The target is a bacterial addiction module antitoxin.

Target sequence: MYRLEIKKSAKKELDSLPNQIFQKIDKTIFSLKNNPYPYPQSIKLKGEYKRRLRIGDYRVVYTVDEQQKIVTIFRVRHRKNVYRND

Starting minibinder: MATVELVSVEIANNYISMKFLVRAGDKEYFELGLGPRSELEKNSLAEIIERYKELFKKEAEEAAQ

Backbone model:
Amino acid sequence: MYRLEIKKSAKKELDSLPNQIFQKIDKTIFSLKNNPYPYPQSIKLKGEYKRRLRIGDYRVVYTVDEQQKIVTIFRVRHRKNVYRND
Amino acid sequence: MATVELVSVEIANNYISMKFLVRAGDKEYFELGLGPRSELEKNSLAEIIERYKELFKKEAEEAAQ
């Protein structure tokens, strides 16, 4: 089982979501503790260590540290905005 | 066996975020509890914290077996 960490910026994004969307994403993020590689919802990104998880119209970008067994959530955004930097 | 101590609580618009210190055998590590703020409509904060403490204690004791 993996431990979960959420970056401060990702927490801000989670807090800005409609509440119903937050609840769905929260449940799915928590499930990554048991399976951080759900197929086919999660894909590996661009040779980085980051992965992207699809949840409805939203995308979660995260990393998995296999040595320490840590899943770290970096971003939570609508699919049209997933590559925007603020 | 295992002990779980609440370290901090953050209550935001959508969520309650809780940080716990877990001690089990020689290991010491943090766990994150995250849940909907709307949980407070049906449960006290203390009840929510205890639910996560029980969860992480059970997980830690199972991992030690």
């Amino acid at each position: 089982m993996y431990r979960l960490e959420i970056k401060k910026s990702a927490k801000k994004e989670l807090d800005s979501l409609p509440n119903q969307i937050f609840q769905k994403i929260d449940k799915t993020i928590f499930s990554l503790k048991n399976n951080p590689y759900p197929y086919p919802q999660s894909i590996k990104l661009k040779g980085e260590y980051k992965r992207r998880l699809r949840i409805g119209d939203y995308r979660v970008v995260y990393t998995v540290d296999e040595q320490q067994k840590i899943v770290t959530i970096f971003r939570v955004r609508h699919r049209k905005n997933v590559y925007r930097n603020d | 066996m295992a002990t779980v101590e609440l370290v901090s609580v953050e209550i935001a618009n959508n969520y309650i975020s809780m940080k716990f210190l877990v001690r089990a055998g020689d290991k010491e590590y943090f766990e994150l509890g995250l849940g909907p703020r709307s949980e407070l409509e049906k449960n006290s904060l203390a009840e929510i914290i205890e639910r996560y403490k029980e969860l992480f204690k059970k997980e830690a004791e199972e991992a030690a077996q």

All structures and binding changes here are computed predictions, and none has been checked by measurement.

## Trial 1: L32A

Binder L32, on strand 3, rests against the target's L4 and I6. By the model's reckoning, the L32A variant is a weaker binder than the starting design, which remains the baseline. Alanine only grazes L4, probably because it is too short to cover this hydrophobic patch.

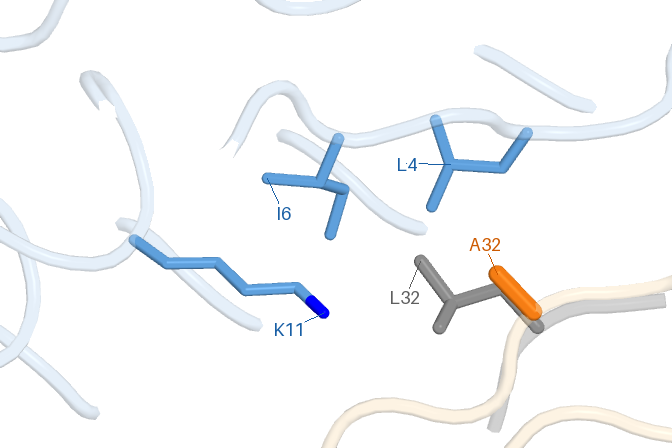
L32A with target L4, I6 and K11, showing the old side chain in gray, the new one in orange and target residues in blue. These views use one predicted model apiece and draw its polar contacts as dashes; some don't hold up in repeat predictions, and the text doesn't count them.

## Trial 2: P36L

Binder P36, further along strand 3, lies against F22 and Q23 on a target helix. The predicted effect of P36L on binding is strongly unfavorable. The variant has no reliable bound position, so contacts cannot explain the loss.

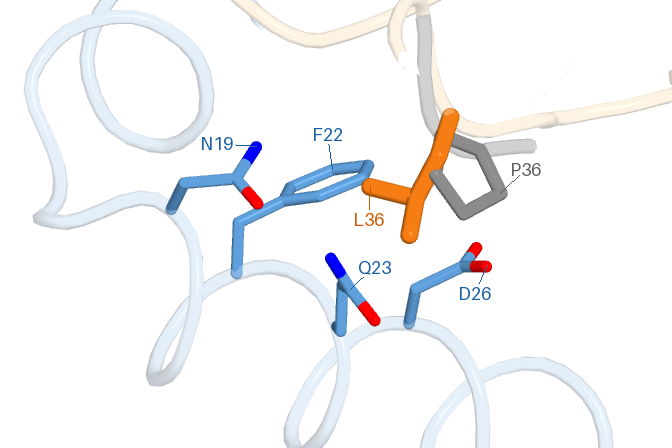
P36L laid onto the baseline's pose, with target N19, F22, Q23 and D26.

## Trial 3: P36K

Consider P36K, which replaces the same proline, on target F22 and Q23, with a flexible, charged chain. It is expected to worsen binding greatly. Lysine keeps Q23 but leaves F22, which may prefer a ring as its neighbor. Elsewhere, binder L34 meets target F30, while binder E10 loses its salt bridge to target K11 and binder L32 leaves target L4.

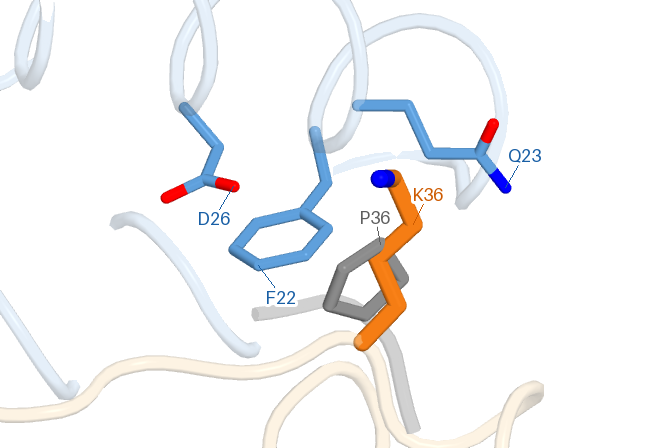
P36K with target F22, Q23 and D26.

## Trial 4: P36W

This swap puts a large aromatic where binder P36 meets target F22 and Q23. P36W leaves the design a stronger predicted binder and becomes the baseline. Tryptophan keeps both contacts, reaches target K27 and hydrogen-bonds to target D26. The changes elsewhere match those of P36K, so the gain likely comes from the indole's broad face and NH donor.

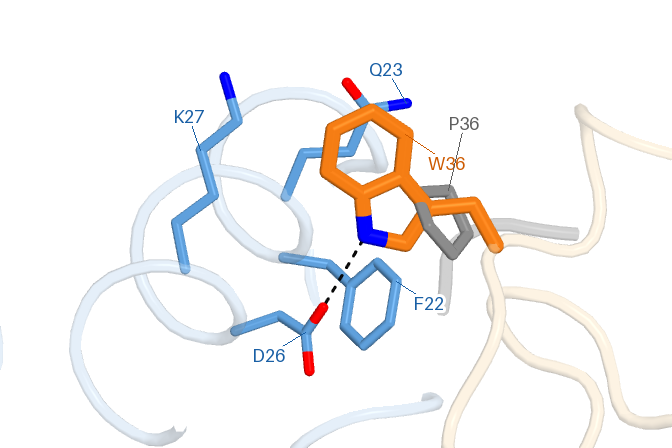
P36W with target F22, Q23, D26 and K27.

## Trial 5: Y29Q/L34W

On binder strand 3, Y29 touches target R3 and L34 touches target F30. The sequence containing Y29Q/L34W is modelled to bind about as tightly as the baseline and is not kept. Q29 adds a hydrogen bond to R3. W34 spreads over target I6, K11, L14, F22 and F30 and hydrogen-bonds to D26, and binder E10 regains its salt bridge. The added contacts bring no net benefit, though the swaps may offset each other.

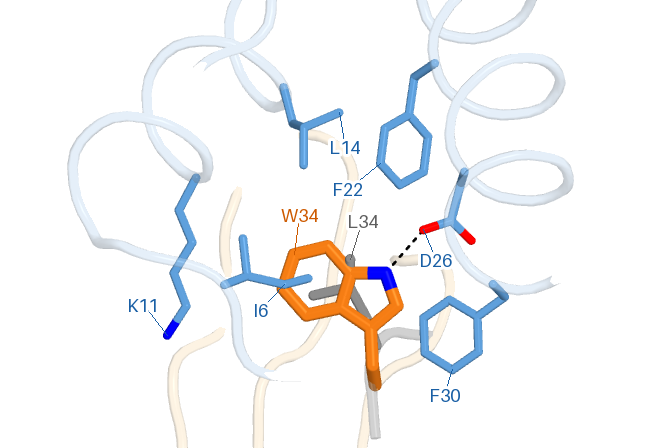
L34W with target I6, K11, L14, F22, D26 and F30.

## Trial 6: N14A

Binder loop residue N14 hydrogen-bonds to target N19 and to the target backbone at L14, D15 and L17. It also sits against D15 and F22, and its own backbone bonds to D15. By the model's reckoning, N14A binds far more weakly than the baseline. No dependable pose emerges; a methyl group may fill too little of this site.

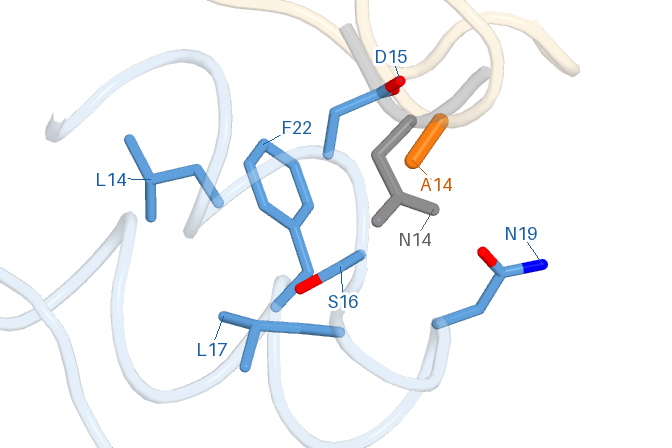
N14A with target L14, D15, L17, N19 and F22.

## Trial 7: N14K

Lysine replaces binder N14 in its niche among target D15, N19 and F22. The computed effect of N14K is strongly unfavorable. The model cannot place the variant with certainty, but a long, charged chain plausibly fits poorly where a compact one sat.

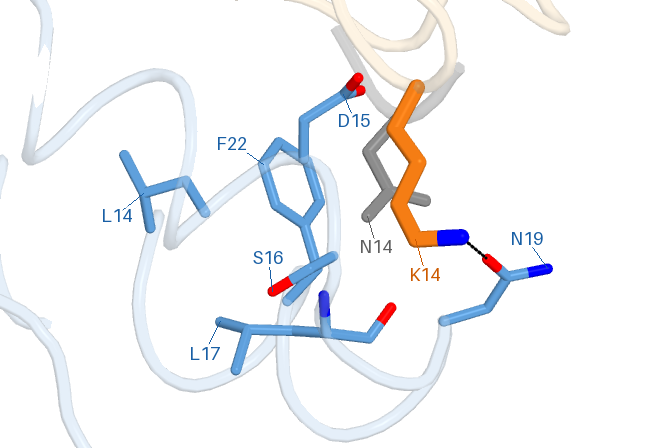
N14K with target L14, D15, L17, N19 and F22.

## Trial 8: N14D

Consider N14D, which keeps the shape of binder N14 but turns the amide that bonds to the target backbone into a carboxylate. It is predicted to worsen binding sharply, and its pose is unresolved. Negative charge is probably unwelcome beside backbone carbonyls and target D15.

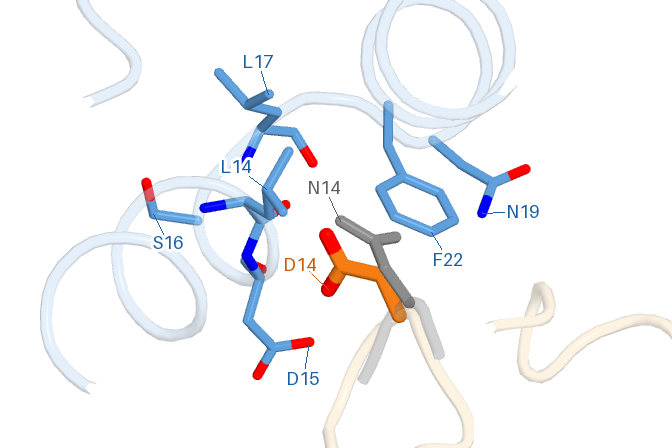
N14D laid onto the baseline's pose, with target L14, D15, L17, N19 and F22.

## Trial 9: Y29V/F56E

Binder Y29 leans on target R3, while F56, on binder helix 2, just brushes target K33. Y29V/F56E leaves the design a far weaker predicted binder, without a trustworthy pose. Glutamate might disturb the binder's own hydrophobic packing, or valine might fall short of R3; the trial cannot separate the two.

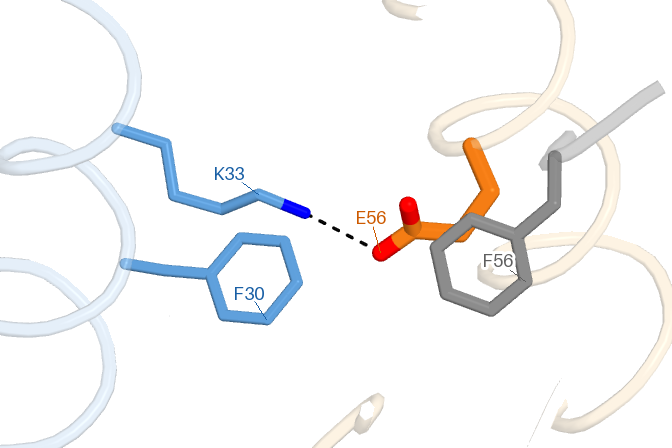
F56E with target F30 and K33.

## Trial 10: A12S/N13F

In the binder loop, A12 skims target D15, and N13 lies against it, hydrogen-bonding through both side chain and backbone. The sequence containing A12S/N13F is expected to bind much more loosely. Its placement is uncertain. Phenylalanine cannot make the side-chain bond, which may matter, but serine could also contribute.

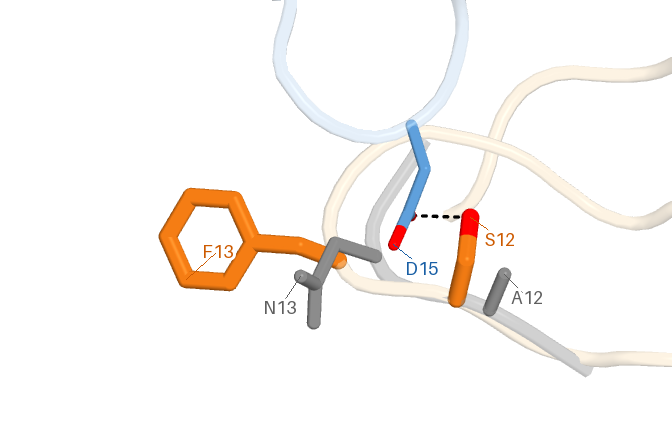
A12S/N13F with target D15.

## Trial 11: N14K/W36P

These swaps replace binder N14, beside target D15 and F22, and binder W36, which spans target F22, Q23, D26 and K27. By the model's reckoning, the variant is far weaker than the baseline. K14 retains bonds to target D15, L17 and N19 but leaves F22, P36 touches only F22, and binder E10 regains its salt bridge. Given trials 4 and 7, both swaps may contribute to the loss.

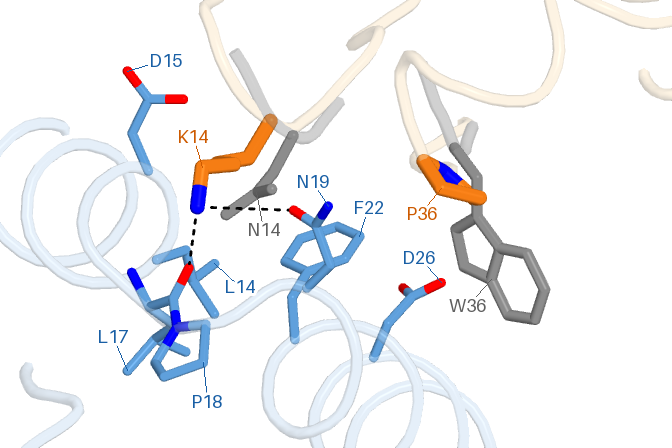
N14K/W36P with target D15, L17, N19, F22 and D26.

## Trial 12: N13Y

Binder N13, which holds target D15 by side chain and backbone, now changes alone. The predicted effect of N13Y is unfavorable. Tyrosine retains only the backbone hydrogen bond, suggesting that a small amide suits this carboxylate better than a bulky ring does.

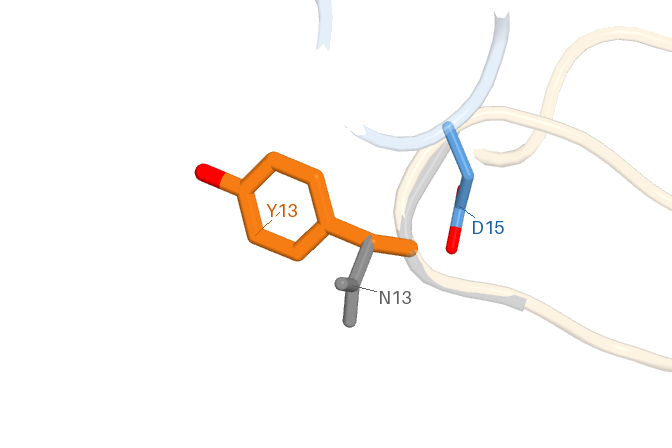
N13Y with target D15.

## Trial 13: N14V/S38V

Consider N14V/S38V, which replaces the hydrogen-bonding amide of binder N14 near target D15 and F22, along with S38 on binder helix 1, at the fringe of target Q23. The pair is predicted to improve binding and becomes the baseline, with W36 retained.

V14 loses the side-chain hydrogen bonds but keeps its backbone bond to D15 and its packing against D15 and F22. V38 only grazes target N19 and Q23, and binder L34 now reaches F22. Compact, neutral valine may fill the site as alanine and charged residues cannot, but neither swap is tested alone, so the credit belongs to the pair.

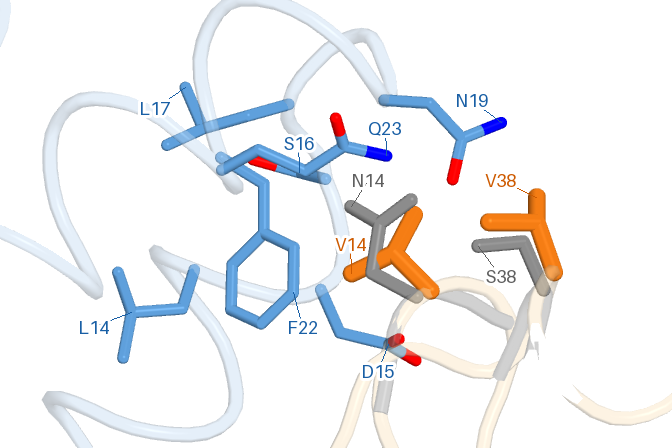
N14V/S38V with target D15, L17, N19, F22 and Q23.

## Trial 14: G35A/E59Q

Binder G35, on strand 3, makes faint contact with target F22. Binder E59, on helix 2, touches target M1 and forms a salt bridge with K33. G35A/E59Q leaves the design a much weaker binder in the model. A35 gains nothing, and Q59 keeps M1 but loses the bridge. Binder W36 also trades target D26 and K27 for N19. Either the lost charge pair or this shift could be responsible.

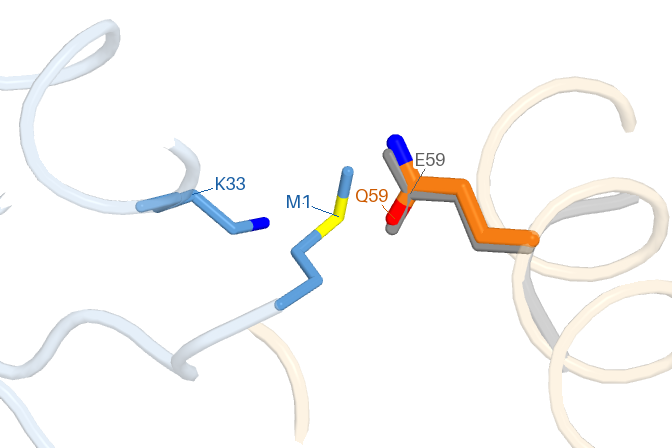
E59Q with target M1 and K33.

## Trial 15: E31D

Binder E31, on strand 3, rests against target R3 and forms a salt bridge with K33. The sequence containing E31D is computed to bind far more loosely. Yet aspartate keeps both contacts and adds a bond to the backbone of target L4, and binder E10 regains its bridge. The cost may lie further away, where binder W36 again gives up target D26 and K27 for N19.

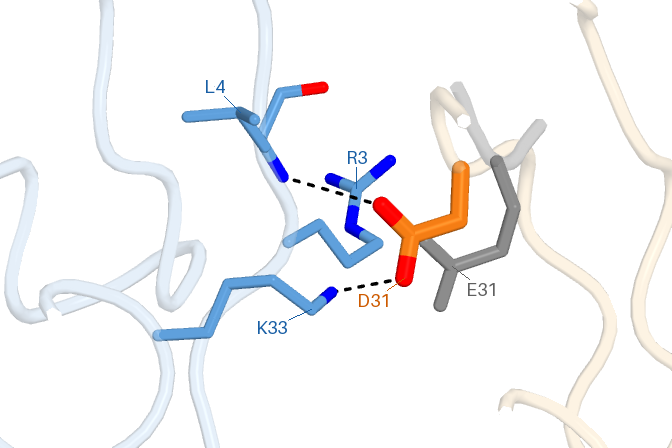
E31D with target R3, L4 and K33.

## Trial 16: E31D/W36P

The same shortening beside target R3 and K33 now accompanies removal of the tryptophan on target F22, Q23, D26 and K27. By the model's reckoning, E31D/W36P is about as good a binder as the baseline, which stays.

D31 makes the same contacts as in trial 15, and P36 meets F22 and Q23. Binder E10 and L32 recover target K11 and L4, and binder Y52 replaces L34 on target F30. Proline thus offsets the E31D penalty, perhaps because the shorter acid favors a seating that suits proline better than tryptophan.

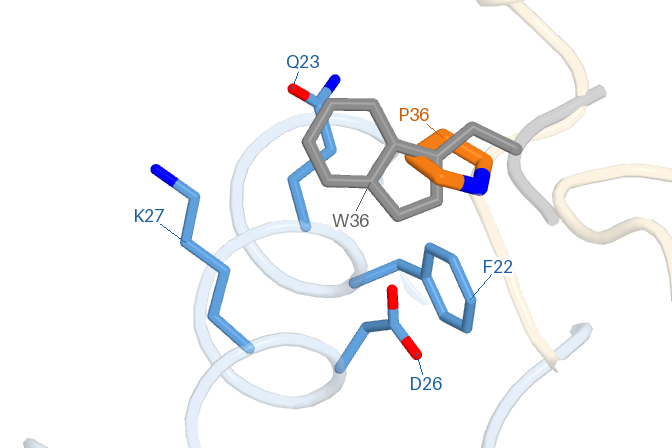
W36P with target F22, Q23, D26 and K27.

## Trial 17: Y15F

Binder Y15, on strand 2, nestles against target K11, D15 and F22, and Y15F removes only its hydroxyl. The modelled effect is unfavorable. Phenylalanine touches the same residues, so the contacts do not explain the decline.

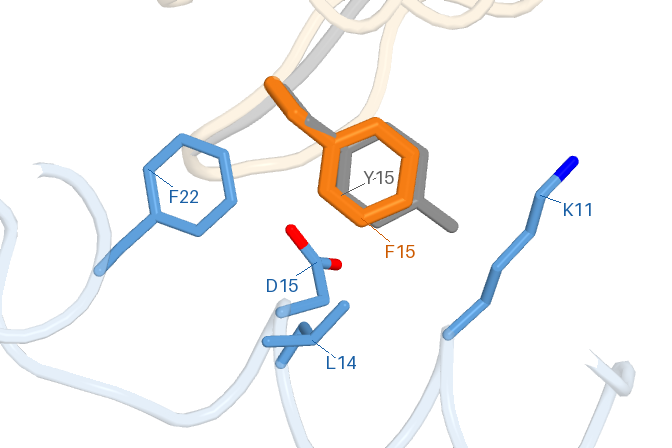
Y15F with target K11, L14, D15 and F22.

## What the predictions favor

The best design carries N14V/P36W/S38V. It is predicted to bind far better than the start, and its interface is modelled with confidence.

Final sequence: MATVELVSVEIANVYISMKFLVRAGDKEYFELGLGWRVELEKNSLAEIIERYKELFKKEAEEAAQ

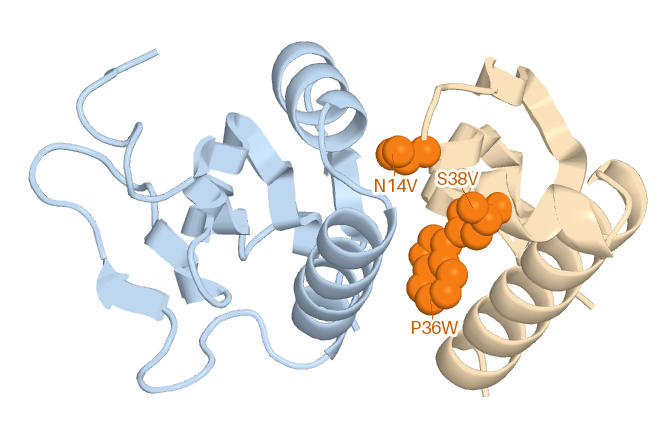
The final complex, with the target in pale blue, the binder in pale orange and side chains that differ from the start as orange spheres.

The predictions favor a binder that surrounds target F22 with nonpolar surface, here from V14, Y15, L34 and W36, with the tryptophan also bonding to target D26. At target D15, they favor asparagine at binder position 13, a compact neutral residue at 14 (asparagine, or valine alongside V38) and tyrosine over phenylalanine at 15. Binder S17 bonds to target K11, Y29 and L32 cover target R3 and I6, and glutamates at 31 and 59 pair with target K33.

On the binder, the predictions argue against alanine or charge at 14, aromatics at 13, alanine at 32, and leucine or lysine at 36. Positions 31 and 36 are best chosen together, since aspartate at 31 is tolerated with proline but costly with tryptophan. Extra contacts alone do not ensure tighter predicted binding.